Client: Which surface of the target does this binder cover?

Consultant: In the model, it covers the face and edge of a beta sheet, plus a neighbouring helix. The target is an MpsC domain-containing protein of the Na+-translocating membrane potential-generating system, from unclassified Anaerolineae.

Client: The target sequence is: MAAVDSQEQYADLAQALQEFWEAYTGVRPARVRVAAGARAIAVWLEKAISPAEQQMASTQAGSEILQELEKRILEQAKPHIQQLVDEAIQHKSILAEVHLDLATGNVLGFFQLE

The starting 71-residue minibinder is: SDAAEEAAEAIDRFIKAVQRLFDEHPEEEDPEDPDIVVSVDADSEAFEEVKDAAEDVVQKMIREAEEEEED

Structure prediction before any mutation:
Amino acid sequence: MAAVDSQEQYADLAQALQEFWEAYTGVRPARVRVAAGARAIAVWLEKAISPAEQQMASTQAGSEILQELEKRILEQAKPHIQQLVDEAIQHKSILAEVHLDLATGNVLGFFQLE
Amino acid sequence: SDAAEEAAEAIDRFIKAVQRLFDEHPEEEDPEDPDIVVSVDADSEAFEEVKDAAEDVVQKMIREAEEEEED
């Protein structure tokens, strides 16, 4: 009951992540999950690649092409995602990792606070 | 290369650790937007597992980059 502000803060973050990813890639994640611990934030963007990309990932050749493409997309997106996280927690994260699981089309992120 | 394979394996371990973190914690859906799911006060042990995996990814990617630059 007393955690309404914290939950609202992280819900706003999740929505901002969903909107950012759609604006950046053209794909709106079906769901965005945020888990907040004492000194860390984890994020999960569900269905973050298009159905066509998901179909392509079902083959070895397509998976290899997508791995390289998505690596470059994530390298460019990561500072923006980190900025959204840092703004939501009002603190700078010191460890940030964001990766795509091609088998599921999910983007998983982790951000460690000082 | 071996460094590239180690980095890919570390990334896979990170992905699985994050997924386990979410699987082990109860989720609260936003009643106004069911596409948004938040978990607050998540288990610190699961976060430590993810932190360790993330640090391993960093180290493996540094080793991969160093291998590409040498000689």
């Amino acid at each position: 009951m007393a955690a309404v502000d914290s939950q609202e803060q992280y819900a706003d973050l999740a929505q901002a992540l969903q909107e950012f990813w759609e604006a950046y890639t053209g794909v709106r994640p079906a769901r965005v999950r945020v888990a907040a611990g004492a000194r860390a934030i984890a994020v999960w963007l569900e269905k973050a690649i298009s159905p066509a990309e998901q179909q392509m990932a079902s083959t070895q050749a397509g998976s290899e092409i997508l791995q390289e493409l998505e690596k470059r997309i994530l390298e460019q997106a990561k500072p923006h995602i980190q900025q959204l996280v840092d703004e939501a927690i009002q603190h700078k994260s010191i460890l940030a990792e964001v990766h795509l699981d091609l088998a599921t089309g999910n983007v998983l992120g982790f951000f460690q606070l000082e | 290369s071996d460094a590239a394979e180690e980095a890919a394996e570390a990334i896979d371990r990170f992905i699985k650790a994050v997924q386990r973190l979410f699987d082990e914690h109860p989720e609260e859906e936003d009643p106004e937007d069911p596409d948004i799911v938040v978990s607050v006060d998540a288990d610190s042990e699961a976060f430590e597992e993810v932190k360790d995996a993330a640090e391993d990814v960093v180290q493996k990617m540094i080793r991969e980059a160093e291998e590409e630059e040498e000689d």

Consultant: The structures are all computed, and the outcomes are predictions drawn from them, not measurements. Each round alters the incumbent, the best design so far, and its changes carry forward only if it is predicted better.

Client: Is the variant with F22→L and K51→V predicted to be the better binder?

Consultant: No, predicted far worse. F22, in the binder's first helix, rests against target R33, V34, A35, A42, V43 and W44, while leucine reaches only R33 and W44. In the second helix, V51 keeps target F110 but loses Q112. Losing the broad ring probably hurts, though either change could contribute.

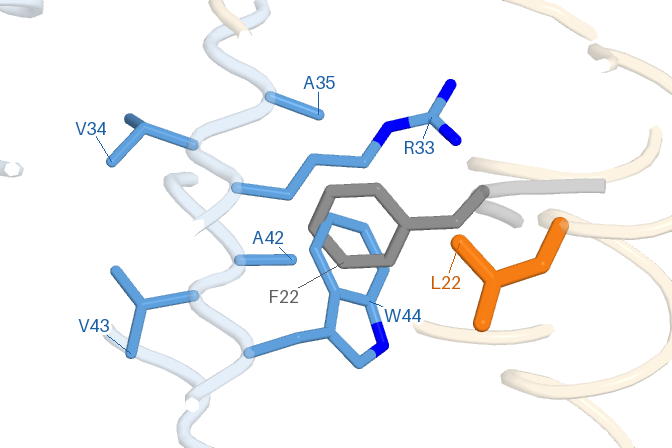
F22→L near target R33, A42 and W44, with the old side chain gray, the new one orange and target residues blue. In every panel, a dashed line is a polar contact in that particular model; the text follows the consensus of the predictions, so the two can differ.

Client: Good or bad for binding: I11→L, A46→P and E66→I?

Consultant: Bad, as predicted. Binder position 11 still meets target H99, and neither 46 nor 66 holds a steady contact before or after. Proline may disturb the second helix, but the contacts offer no clear explanation.

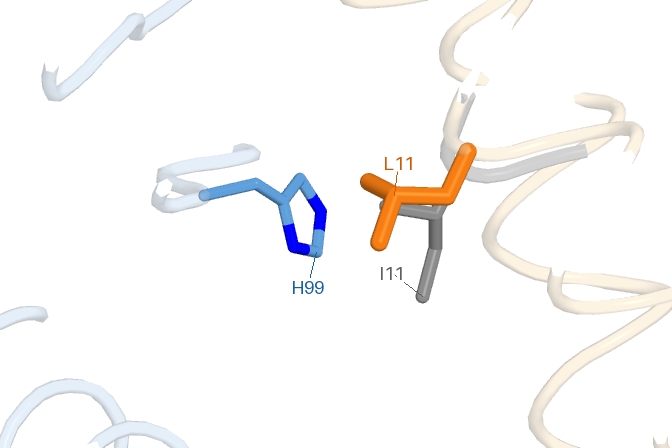
I11→L beside target H99.

Client: Do F22→L and E28→M make this a better or a worse binder?

Consultant: A far worse binder, by prediction. Leucine again covers less of the sheet, binder loop position 28 loses its faint touch on target Q7, and binder E27 loses its salt bridge to target R33. Two large setbacks sharing F22→L suggest the ring matters.

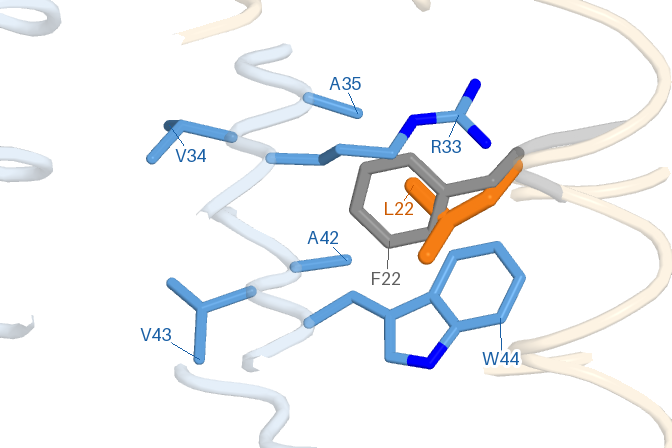
F22→L with target R33, V34, A35, A42, V43 and W44.

Client: Are I15→L, V38→F and K51→E predicted to improve binding?

Consultant: No, predicted comparable. Binder L15 adds target L100, F38 trades target Y10 for V34, and E51 gains a salt bridge to target R39 and a hydrogen bond to Q112. Packing lost elsewhere, on target L108 and L95, may offset those gains.

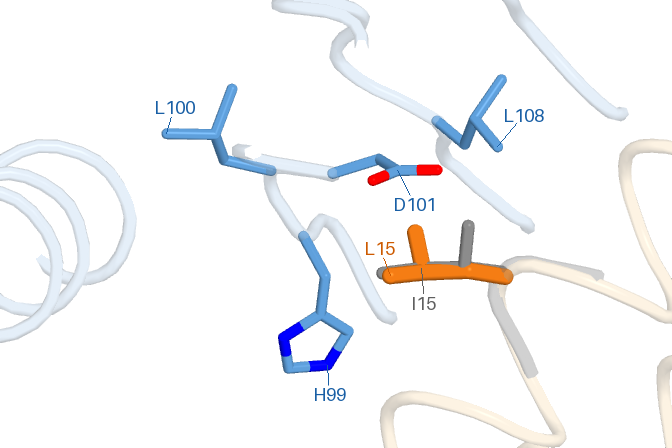
I15→L among target H99, L100, D101 and L108.

Client: Good or bad for binding: D30→S, V57→Q and V58→N?

Consultant: Predicted bad. Binder Q57 gains hydrogen bonds to target E97 and H99, but N58 only grazes E97, where valine packed. Binder position 30 loses a marginal contact with target A11. The new polar bonds may not repay the lost packing.

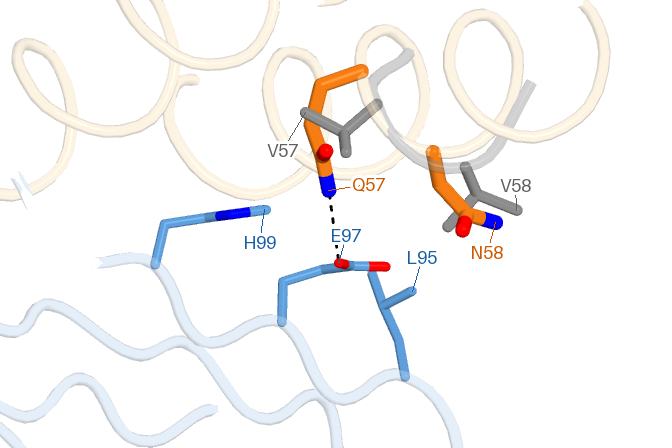
V57→Q and V58→N near target L95, E97 and H99.

Client: Would I36→L with F47→K give a better or a worse binder?

Consultant: A far worse one in the model. Binder F47 lies against target A35, A36, G37, A40, I41 and F110, a largely nonpolar patch likely ill suited to charged lysine, which makes only glancing contacts. In the binder's strand, L36 also loses target A11.

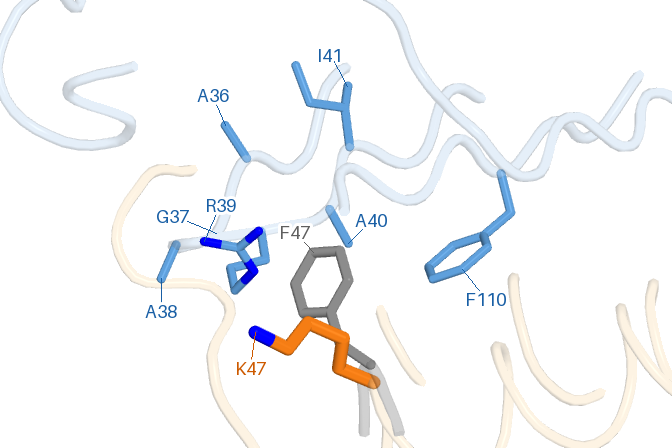
F47→K beside target A36, A40, I41 and F110.

Client: Is the variant with E27→R and A42→G predicted to bind better?

Consultant: No, predicted comparable. Binder position 27 exchanges its salt bridge for a positive charge near target R31 and R33, and G42 loses a backbone hydrogen bond to target A36. Both look unfavorable, so the contacts don't explain this tolerance.

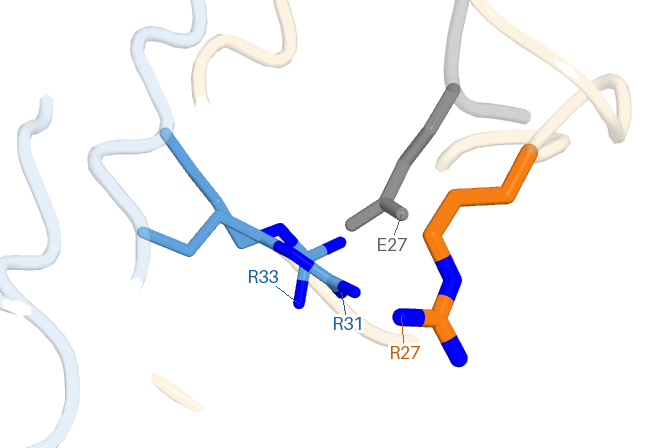
E27→R near target R31 and R33.

Client: Good or bad for binding: A54→D, E55→M and V57→T?

Consultant: Bad, the prediction says. Binder A54 sat against target L95 and E97. Aspartate gains a hydrogen bond to target Q112 but brings negative charge beside E97, a plausible penalty. Binder positions 55 and 57 had only faint contacts, and these dwindle.

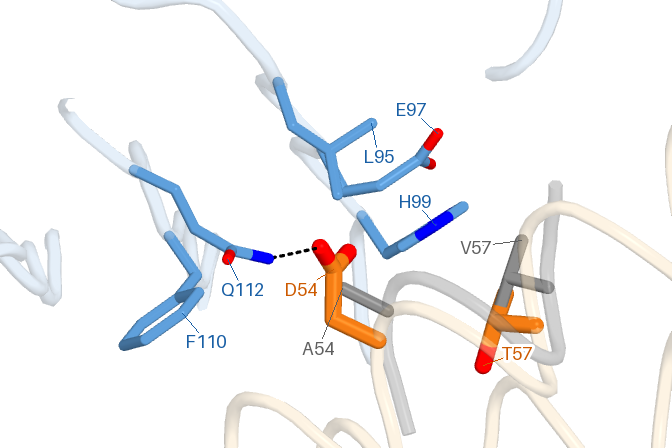
A54→D and V57→T near target L95, E97, H99 and Q112.

Client: Do I11→V and F14→V make a better or a worse binder?

Consultant: A worse binder, as modelled. Binder V11 retains target H99. Binder F14 spanned target E97, H99, G109 and F110, whereas valine merely brushes H99, probably leaving that part of the sheet poorly covered.

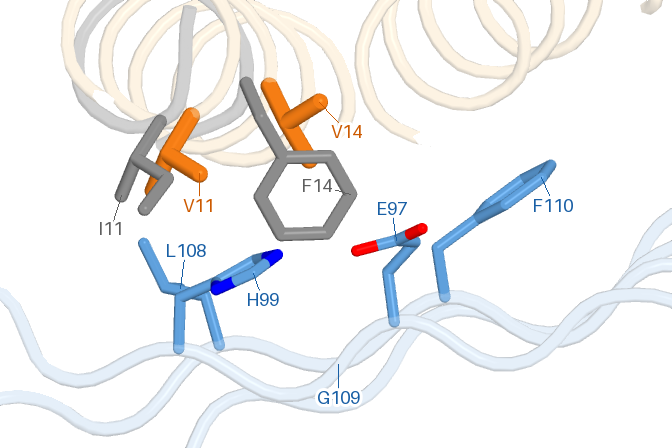
F14→V and I11→V facing target E97, H99 and F110.

Client: Are F14→L, D41→N and V58→T predicted to beat the incumbent?

Consultant: No, predicted worse. Binder L14 keeps only target E97, and T58 replaces packing on E97 with a hydrogen bond. Binder N41 preserves the backbone bond to target A36. Reduced packing may be responsible, but this round isolates no change.

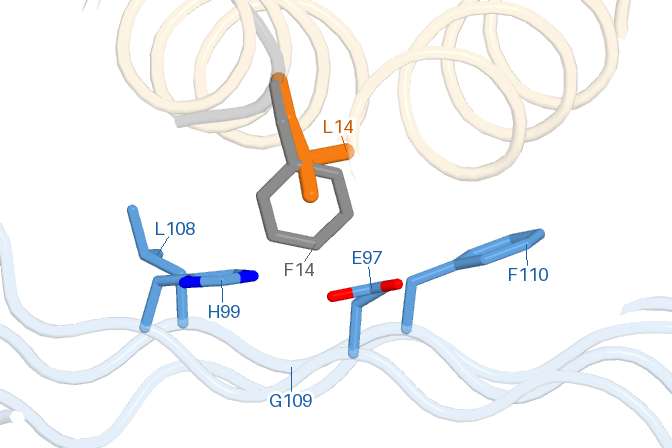
F14→L facing target E97, H99 and F110.

Client: Good or bad for binding: F14→L with A42→V?

Consultant: Predicted good, and this becomes the incumbent. In the binder's loop, V42 keeps the backbone bond to target A36 and now nestles against that residue too. Binder L14 again reaches only target E97, so that ring is dispensable here. Valine's added packing may help, though it isn't tested alone.

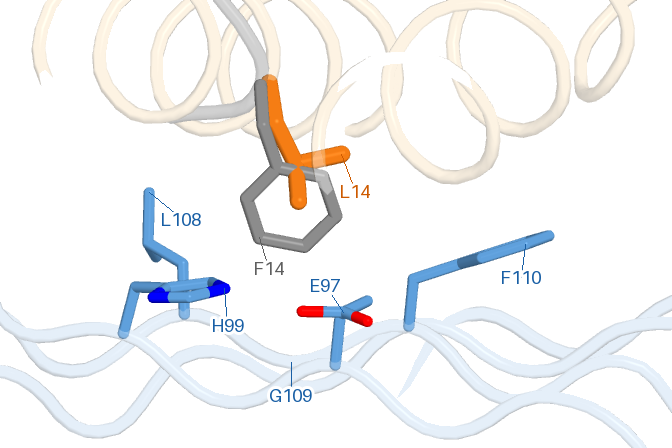
F14→L with target E97, H99, L108, G109 and F110.

Client: Do F22→A, E27→L and K51→E turn that into a better or a worse binder?

Consultant: A far worse binder is expected. Binder A22 retains only target W44, L27 leans on target R31 and R33 without a salt bridge, and E51 leaves target F110 and Q112 for R39. Shrinking binder F22 again accompanies a large loss.

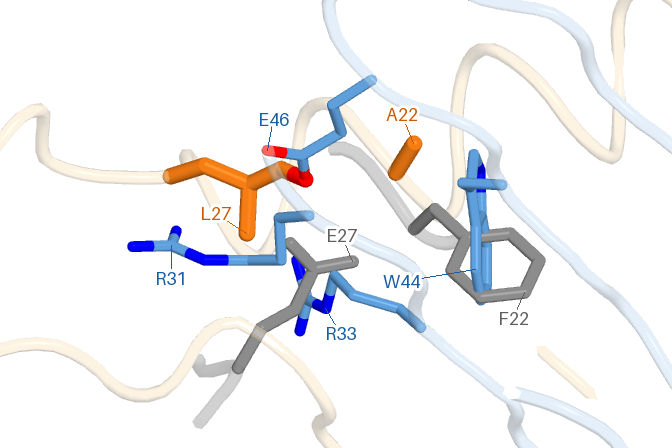
F22→A and E27→L near target R31, R33 and W44, with the old binder laid onto the new pose.

Client: Is the variant with E27→D and S39→T predicted to be better?

Consultant: No, predicted comparable. Binder D27 keeps the salt bridge to target R33. Binder T39 loses packing on target A35 but keeps the backbone bonds to V34 and A36, so preserved strand pairing may explain the tolerance.

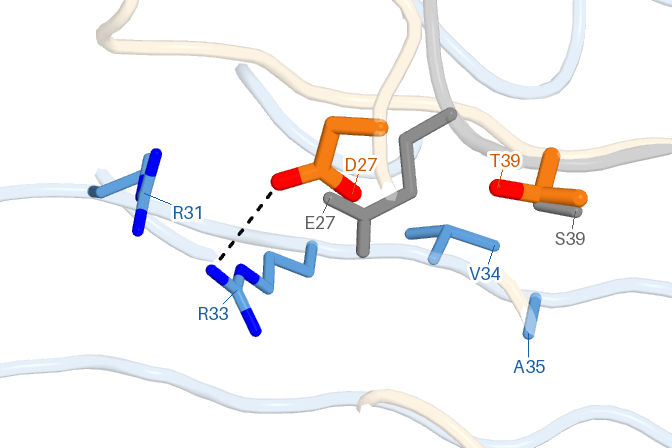
S39→T and E27→D near target R31, R33, V34 and A35.

Client: Good or bad for binding: L14→F, V37→L and M61→K?

Consultant: Good, by prediction, and all three enter the incumbent. The restored binder F14 extends beyond target E97 to H99, L108, G109 and F110. Binder L37 keeps valine's packing on target R31 and R33 and its backbone bonds to V32 and V34, while K61 now skims target H99. The ring's wider coverage is a plausible contributor, but the credit can't be divided.

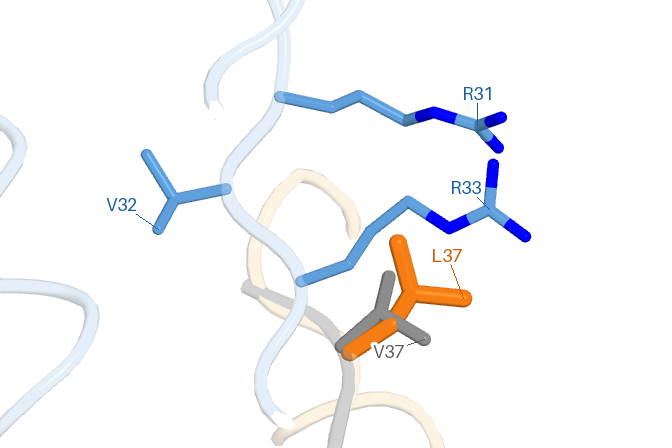
V37→L beside target R31, V32 and R33.

Client: Would V18→I, D35→I and V42→D give a better or a worse binder?

Consultant: A worse one, as computed. Binder I18 adds target G109, but I35 gives up its backbone bond to target V32 for packing on A14 and Q15. Binder D42 moves from target A36 to G37, A38 and R39. Rearranging both ends of the binder's strand may cost more than the new contacts return.

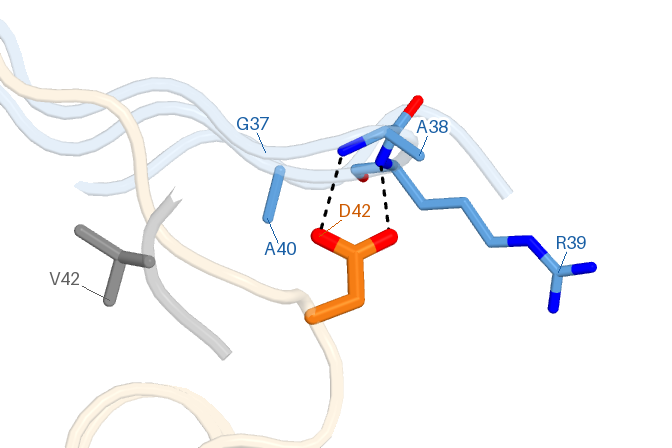
V42→D near target G37, A38, R39 and A40, with the old binder laid onto the new pose.

Client: Are V18→I, I36→G and V42→D predicted to improve binding?

Consultant: No, predicted far worse, and the binder shifts on the target. Binder I36 lay against A11, A14 and Q15 of the target's helix. Glycine loses all of that, and its flexibility may loosen the strand. Binder I18 again adds target G109, and D42 leaves target A36 for R39.

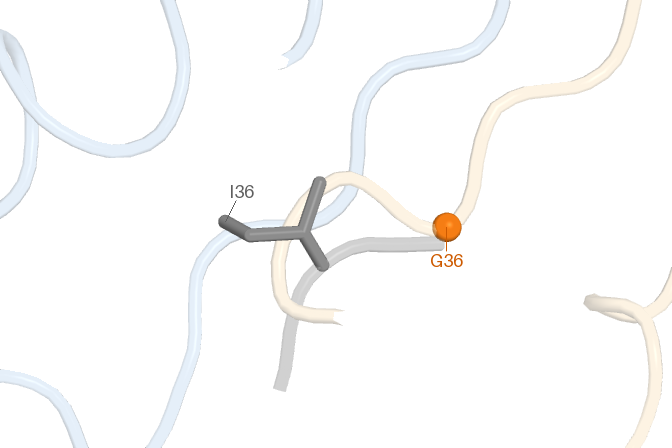
I36→G, with the old binder laid onto the new pose and no target residue close enough to draw.

Client: Which design comes out best overall?

Consultant: The one from round fourteen, predicted to bind better than the start, with a confidently modelled interface. It carries V37→L, A42→V and M61→K, with F14 restored: SDAAEEAAEAIDRFIKAVQRLFDEHPEEEDPEDPDILVSVDVDSEAFEEVKDAAEDVVQKKIREAEEEEED

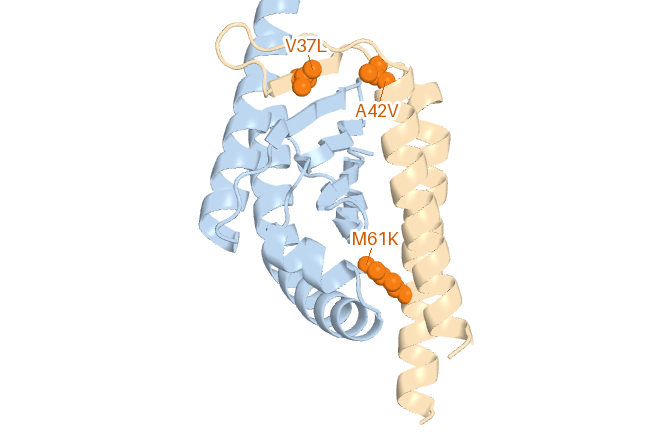
The final complex, with the target pale blue, the binder pale orange and side chains that differ from the start as orange spheres.

Client: What does this target want from a binder?

Consultant: The predictions favor a strand paired with target V32, V34 and A36, surrounded by nonpolar packing. They favor aromatic rings at binder positions 22 and 47 to cover the sheet, and isoleucine at 36 against the target's helix. The best design also has phenylalanine at 14, though leucine can serve, and valine at 42. An acidic residue at binder position 27 pairs with target R33 but appears optional.

Because the changes came in groups, these preferences are inferences. The predictions argue against shrinking binder F22, putting lysine at 47 or glycine at 36, making 58 polar, or placing negative charge at 54, beside target E97.